Designing a minibinder against an Fe-S protein

This site on the Fe-S protein posed a problem of mixed chemistry: a binder had to cover a largely nonpolar helical surface while accommodating charged side chains and the exposed backbone of a nearby loop. All structures and binding effects described here were computed, and none was measured.

Target sequence: MPDQIIKTPCVGLCSTVFGDRVCRGCKRFHHEIVNWNSYGEAEKRAVWLRLEQLLVQVMTAKLEVFDADKLRWQLTQRKIRFVANQSEYCWAYQLIARGARVITNVEAYGFVLLPEFRCWTLPDLRDAIDREFFLLSDAHYERYIAPSFLRDALGA

Starting binder, 89 residues: HRRRLFSIEELRRALDKLRRRIEEAQEASEGGSSDDLRRAAHIFASYYHILQFMAKQAGDNSELREEIEELRRRAFELMQEARRRAAAQ

Modelled complex:
Amino acid sequence: MPDQIIKTPCVGLCSTVFGDRVCRGCKRFHHEIVNWNSYGEAEKRAVWLRLEQLLVQVMTAKLEVFDADKLRWQLTQRKIRFVANQSEYCWAYQLIARGARVITNVEAYGFVLLPEFRCWTLPDLRDAIDREFFLLSDAHYERYIAPSFLRDALGA
Amino acid sequence: HRRRLFSIEELRRALDKLRRRIEEAQEASEGGSSDDLRRAAHIFASYYHILQFMAKQAGDNSELREEIEELRRRAFELMQEARRRAAAQ
């Protein structure tokens, strides 16, 4: 598919104002939010790819998308914004994030919760996914981003 | 993870460099516009995060860890002050 104009991942509240290194909304790192408008295409794509990869890791531990076309159709019918060229697991996240209070039958949306989570309410699942996405993003910063900054500072 | 990726000598060099960079950002923000203050706040926040990582890397070296934590606290205070000053304009 042809690439779209690369938009910012965050359209909501940013939590990094108080020293958080990960935005609680979009899960970008603080420096990525600050520098977004100065980033070129490669940098913006790398940010989007990381966010997708981490979110898919969280989502596949909670649910299985068995009908991606149905999921896409449901998002469109409910006018829920989603990124079309991302994984269907990111689409499922958008549906849960925006519709957790009103969804009564997840199979009608093309996915099923893994057995461990079938007794969970969707609002509780939404909150767990968001917390885990935040924690995974923070762990990524600690493992890969912080060391890279420090090596750059040392001139290596 | 508690793996040591940086030597004590590397951490001390980084600490000296970050202290200088914080001082430079603080000086650059004196009398600055709201935009200058917001830029300084971003620099202080970035260094706050890196210093947190450095403190973990210092491990059992309590003297170095205390020095790193002192600068980390200063970076946080400077960030908050810059944000307050930017909002006051």

In the starting model, the binder's N-terminal loop and helix 1 lay along target Pro147, Leu150, Ala153 and Leu154. Helix 2 faced target Glu142, Ala146 and Phe149 and also reached target Arg21, His30 and Val34, while helix 3 met target Thr16, Val17 and Gly19. Each design was made from, and compared with, the best sequence so far, called the parent sequence.

1. The Phe53His and Arg83Gly variant showed much poorer predicted binding. On binder helix 2, Phe53 had covered target Glu142, Ala146, Pro147 and Leu150; the smaller, more polar histidine hydrogen-bonded to Glu142 but no longer reached Leu150. On helix 3, glycine gave up the arginine's hydrogen bonds to the backbone of target Thr16 and Val17. Either loss could have contributed, and the parent sequence was retained.

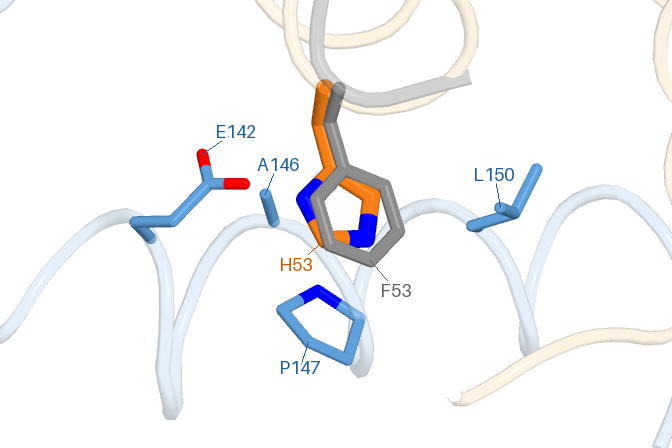
Phe53His beside target Glu142, Ala146, Pro147 and Leu150, with the old side chain gray, the new one orange and target residues blue. Each close-up shows one of several predicted models, with close polar atoms joined by dashes; a bond that most other predictions lack is treated as absent in the text.

2. When Phe76Met and Arg83Ile were applied, modelled binding persisted essentially unchanged. Both lay on helix 3, where methionine lost a glancing contact with target Phe18, and isoleucine rested against target Val17 without the arginine's backbone hydrogen bonds. Those bonds therefore seemed dispensable, casting suspicion on position 53 in the first design. Neither replacement was kept.

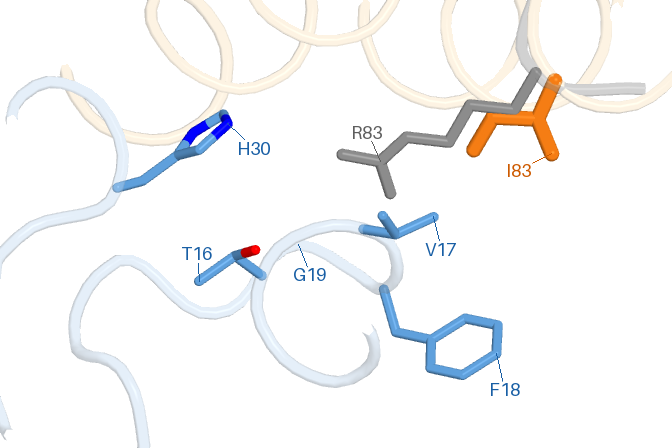
Arg83Ile with target Thr16, Val17, Phe18 and Gly19.

3. Following Ser46His, the binder was expected to bind the target more tightly. The serine on helix 2 had only grazed target His30, whereas histidine lay against target Phe149. Binder Lys17 also gained contact with target Leu154. The larger ring probably filled space beside the target's aromatic side chain that serine had left open. This design became the parent sequence.

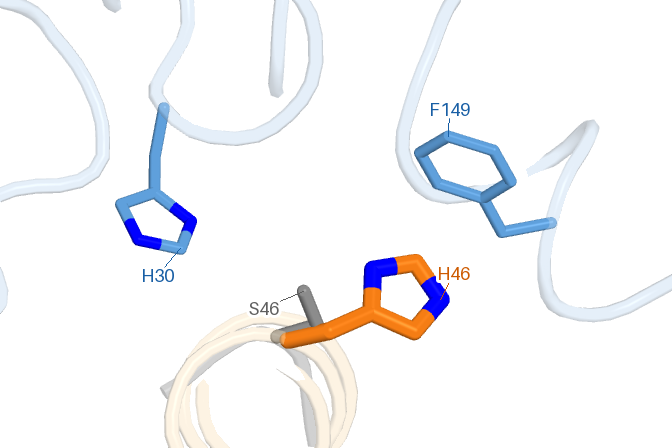
Ser46His with target His30 and Phe149.

4. With Arg2Trp and Phe76Met in place, the binder appeared to match the parent sequence in predicted binding. Neither arginine nor tryptophan at loop position 2 engaged the target steadily. This time the flexible Met76 settled against target Phe18, which phenylalanine had merely brushed, but the closer contact brought no evident benefit. Both replacements were set aside.

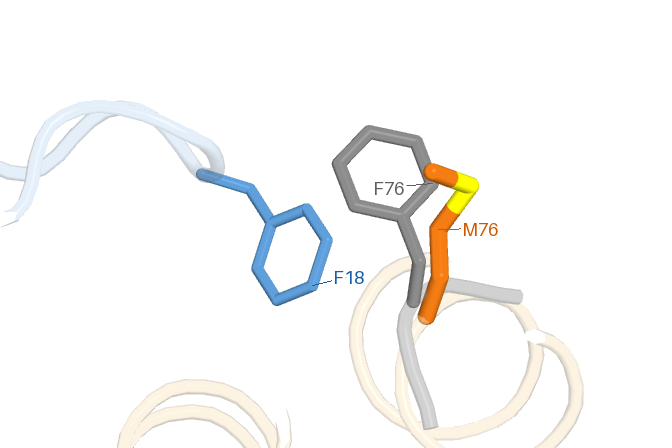
Phe76Met beside target Phe18.

5. Ile50Ala with Phe53Trp was strongly unfavorable for computed binding. Tryptophan kept the phenylalanine's partners and added a hydrogen bond to target Glu142. One turn away on helix 2, alanine retained target Phe149 but lost Ala146, and binder Ala14 parted from target Leu150. A gap left by isoleucine, crowding by the indole, or both could have spoiled the fit. The pair was discarded.

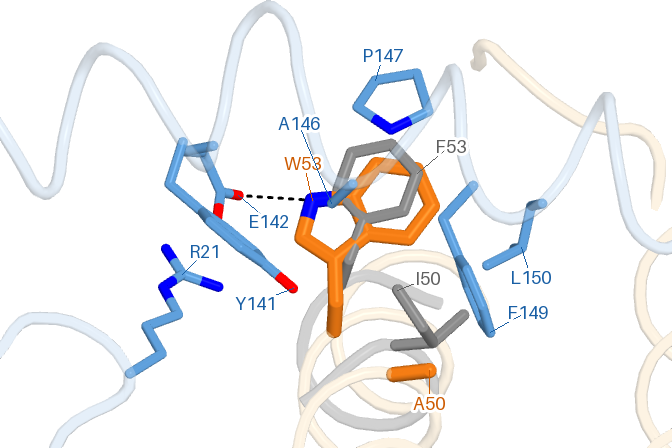
Phe53Trp and Ile50Ala with target Glu142, Ala146, Pro147, Phe149 and Leu150.

6. Under Phe53Leu alone, predicted binding to the target was far worse. The binder could not be placed reliably, so there were no new contacts to interpret. Because leucine is also nonpolar, greasiness alone seemed insufficient here; the flat ring probably supplied the shape and reach to span the target surface from Glu142 to Leu150. Phe53 stayed.

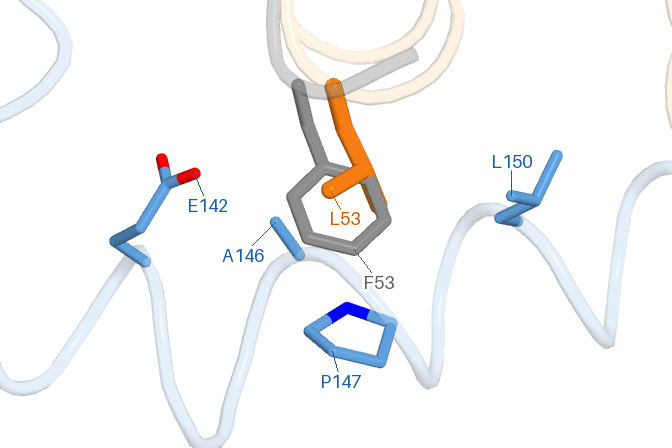
Phe53Leu with target Glu142, Ala146, Pro147 and Leu150.

7. The Ala14Tyr and Lys56Ile variant showed much poorer modelled binding. On helix 1, tyrosine added target Ala153 to the alanine's contacts with Leu150 and Leu154, but the binder shifted, separating its Lys17 from target Leu154 and its Met54 from target Leu150. On helix 2, isoleucine removed a possible repulsion from target Arg21 along with the salt bridge to target Glu142. Excess bulk and the lost ion pair were both plausible causes, and neither replacement was kept.

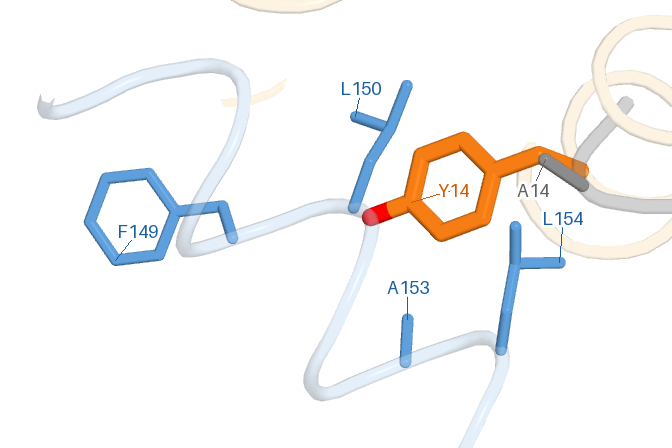
Ala14Tyr with target Phe149, Leu150, Ala153 and Leu154.

8. When His49Leu and Met54Ala were applied to helix 2, binding was predicted to strengthen. Leucine surrendered the histidine's hydrogen bond to the backbone of target Gly19 but stayed against target Arg21 and His30, and alanine still touched target Leu150. Binder Lys17 gained a hydrogen bond to the backbone of target Leu154, and binder Leu18 reached target Ala153. Binder Ile50 exchanged target Ala146 for Leu150, which binder Ala14 released. The helices may have seated more comfortably, although neither replacement could be credited alone. Both entered the parent sequence.

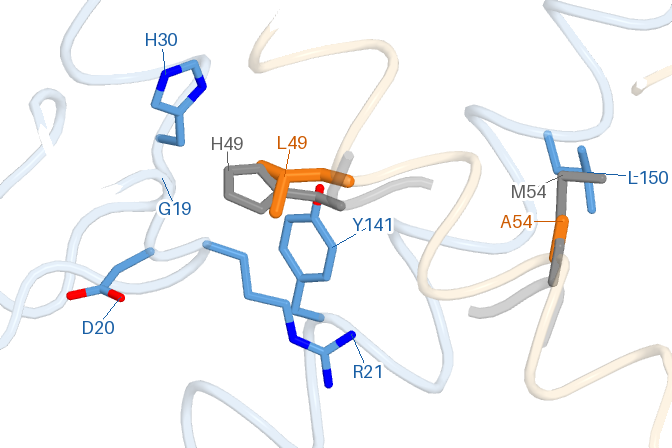
His49Leu and Met54Ala with target Gly19, Arg21, His30 and Leu150.

9. Following Phe53Glu, the binder was expected to hold the target less tightly. Glutamate still met target Ala146, Pro147 and Leu150 but lost Glu142, and a carboxylate probably sat poorly on a nonpolar patch near another acid. Binder Leu5 and Glu10 gained a backbone hydrogen bond and a salt bridge, respectively, with target Arg151, perhaps cushioning the loss of the ring. The parent sequence stood.

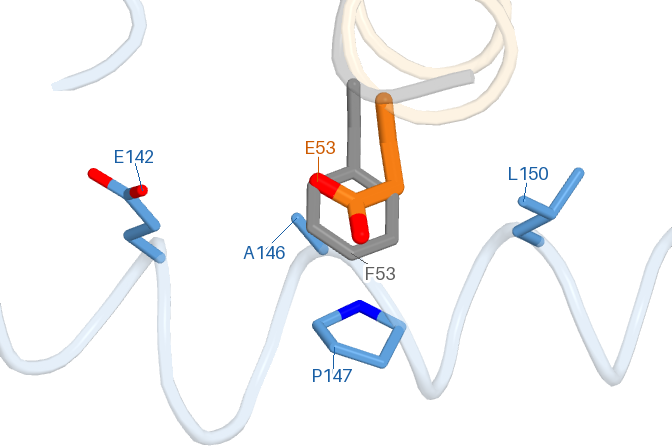
Phe53Glu with target Glu142, Ala146, Pro147 and Leu150.

10. With Gln52Asn in place, the binder appeared to equal the parent sequence in computed affinity. The glutamine on helix 2 had only skimmed target Arg21, and the shorter amide made no lasting contact, so there was probably little to lose. A new contact between binder Arg13 and target Leu154 made no evident difference. Gln52 was retained.

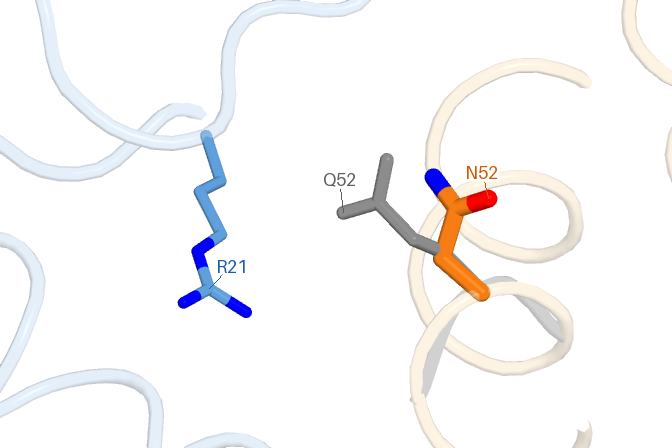
Gln52Asn beside target Arg21.

11. His42Asp with His46Met was unfavorable for predicted binding. On helix 2, aspartate kept the contact with target Val34, though it put a charge beside that nonpolar side chain. Methionine lost target Phe149 and only grazed target His30, much as serine had. This agreed with a useful role for the His46 ring, but the aspartate may have shared the blame. Both histidines stayed.

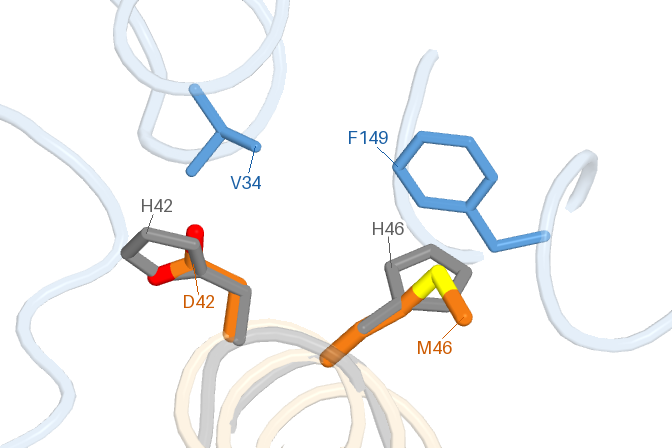
His42Asp and His46Met with target Val34 and Phe149.

12. Under Phe6Tyr and His42Leu, modelled binding was worse. In the binder's loop, Phe6 had nestled among target Pro147, Leu150, Arg151 and Leu154. Tyrosine hydrogen-bonded to the Pro147 backbone but lost Arg151, while binder Glu10 came away from target Leu154. Leucine at position 42 still met target Val34. Accommodating the hydroxyl may have displaced the ring, although a cost from losing His42 could not be excluded. Neither replacement was carried forward.

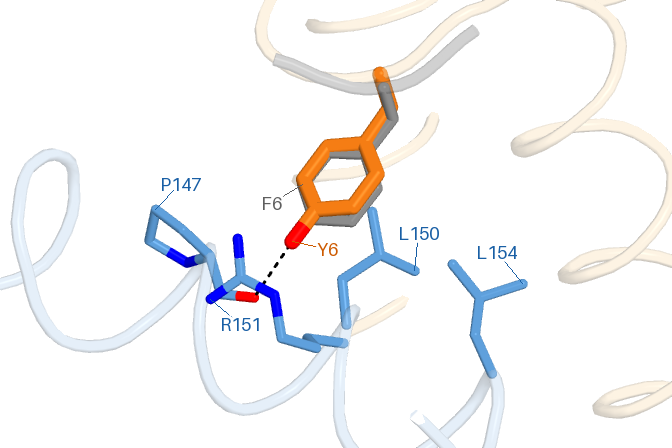
Phe6Tyr with target Pro147, Leu150, Arg151 and Leu154.

13. The Arg21Pro and Phe53Leu variant showed far poorer computed binding. The binder's Arg21 had touched target Ala153 and hydrogen-bonded to its backbone; proline did neither and, lacking an amide hydrogen, may also have disturbed helix 1. Leucine met target Ala146, Pro147 and Leu150 but fell short of Glu142. Since Phe53Leu had been very damaging alone, the proline's share remained uncertain. The design was dropped.

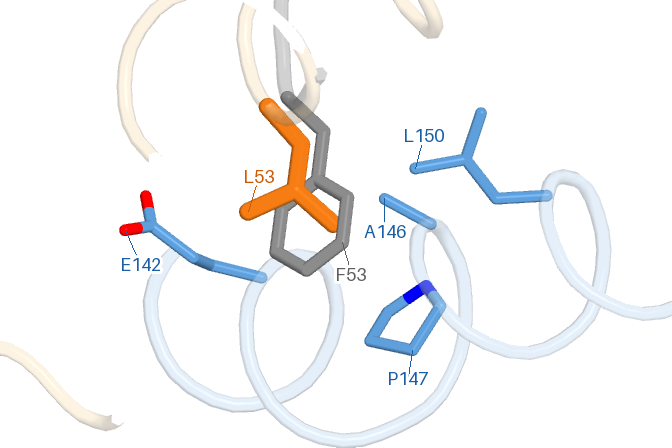
Phe53Leu beside target Glu142, Ala146, Pro147 and Leu150.

14. When Arg21Tyr and Leu49Val were applied, binding was predicted to weaken sharply. Tyrosine stayed against target Ala153 without the backbone hydrogen bond. The shorter valine kept target Arg21 but exchanged target His30 for Tyr141. Binder Ile50 and Ala54 both lost target Leu150, which suggested that helix 2 sat less snugly despite some new contacts from helix 1. The two effects could not be separated, and the parent sequence remained.

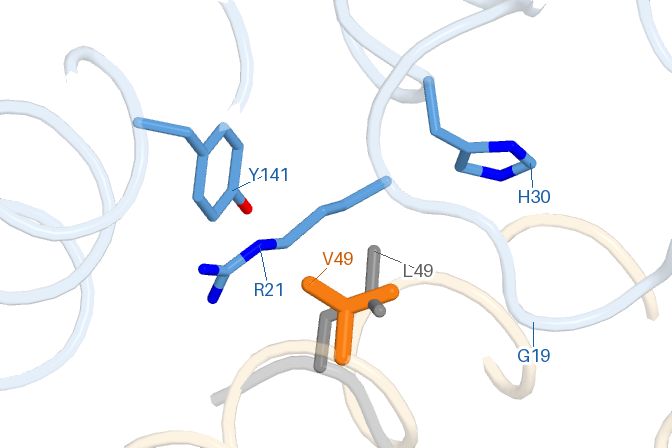
Leu49Val with target Gly19, Arg21, His30 and Tyr141.

15. Following Phe6Leu, the binder was expected to bind less tightly. Leucine kept only target Leu150, giving up Pro147, Arg151 and Leu154, and farther away binder Arg83 lost contact with target Val17. This single replacement suggested that the loop needed the breadth of a phenyl ring to cover adjacent turns of the target helix. Phe6 was kept.

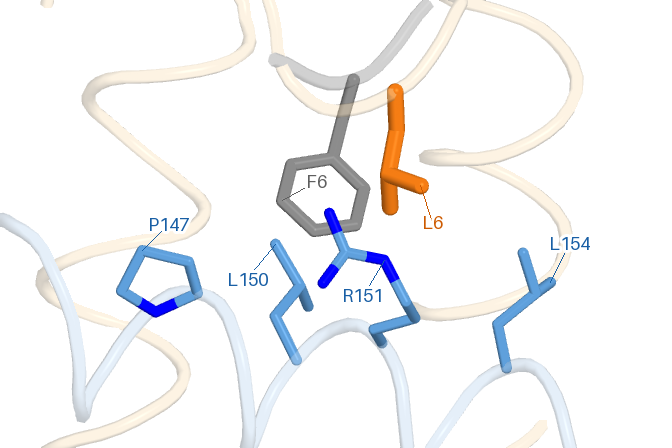
Phe6Leu with target Pro147, Leu150, Arg151 and Leu154.

16. With Ala45Gly and Lys56Ile in place, the binder appeared to underperform the parent sequence in modelled binding. Position 45 hardly reached target His30 either way, though glycine could have loosened helix 2. Isoleucine again removed the salt bridge to target Glu142, which may have been worth more than relief from the like charge of target Arg21. Lys56Ile was never tested alone, and this pair was discarded.

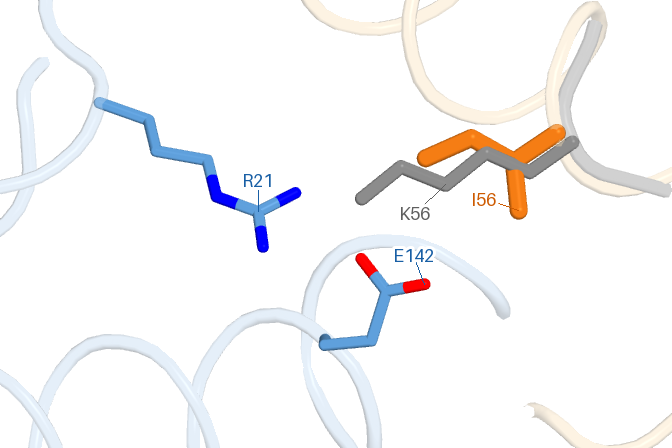
Lys56Ile with target Arg21 and Glu142.

17. Lys17Arg with Leu49Ile was about neutral for predicted binding. On helix 1, arginine reproduced the lysine's contact and backbone hydrogen bond with target Leu154. Isoleucine, unlike valine, retained both target Arg21 and His30, and it added target Gly19 and Tyr141 without evident gain. These conservative replacements seemed to preserve what mattered, but neither was adopted.

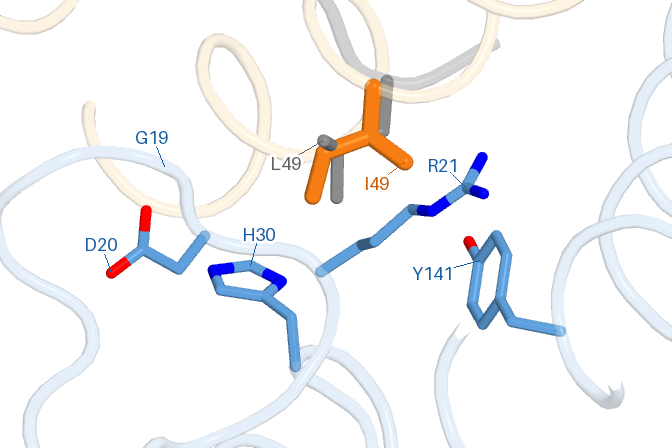
Leu49Ile with target Gly19, Arg21, His30 and Tyr141.

18. Under Tyr48Lys and Phe53Tyr, computed binding to the target was better. On helix 2, Tyr48 had scarcely reached target Gly19, whereas the flexible lysine donated a hydrogen bond to its backbone. Tyr53 preserved the ring's contacts with target Glu142, Ala146, Pro147 and Leu150, with no hydrogen bond to the target seen for its hydroxyl. The lysine offered the more visible explanation, but its effect was not isolated. Both replacements were kept.

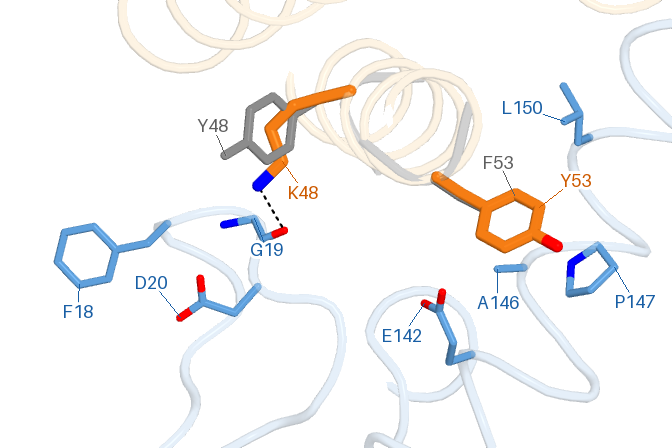
Phe53Tyr and Tyr48Lys with target Gly19, Glu142, Ala146, Pro147 and Leu150.

Design 18 was the best overall, carrying Ser46His, Tyr48Lys, His49Leu, Phe53Tyr and Met54Ala. Its predicted binding was far better than that of the starting binder, and its interface was modelled with confidence.

Final sequence: HRRRLFSIEELRRALDKLRRRIEEAQEASEGGSSDDLRRAAHIFAHYKLILQYAAKQAGDNSELREEIEELRRRAFELMQEARRRAAAQ

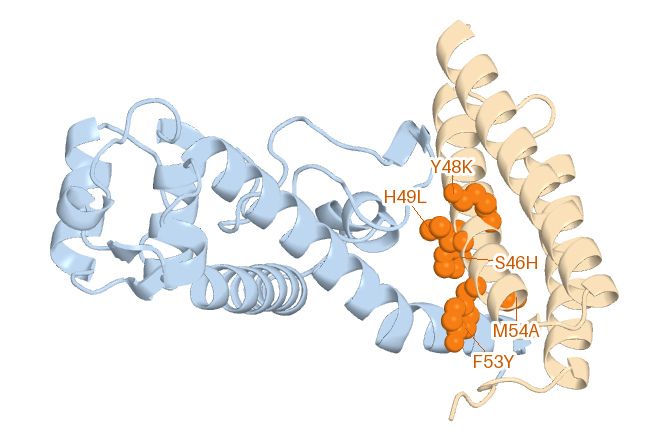
The final complex, with the target pale blue, the binder pale orange and side chains that differ from the start as orange spheres.

The predictions favored a binder that laid aromatic rings on the target surface from Glu142 to Leu154: phenylalanine at binder position 6, phenylalanine or tyrosine at 53, and histidine at 46 against target Phe149. Around these, the best-ranked binders had leucine or isoleucine at 49 against target Arg21 and His30, isoleucine at 50, and alanine at 14 and 54. Their polar contacts included binder Lys56 to target Glu142, binder Lys48 to the backbone of target Gly19, and lysine or arginine at binder position 17 to the backbone of target Leu154. Binder positions 2, 52, 76 and 83 tolerated the replacements tried.

The predictions most clearly disfavored leucine at binder position 6 or 53 and glutamate at 53. Paired replacements argued, less directly, against added bulk at 14, shorter side chains at 49 and 50, proline or glycine within the helices, and loss of the binder's Arg21, His42 or Lys56. Designs that gained a hydrogen bond at position 6 or 53 while losing nearby packing all had poorer predicted binding, so polar contacts seemed best added with the aromatic fit left intact.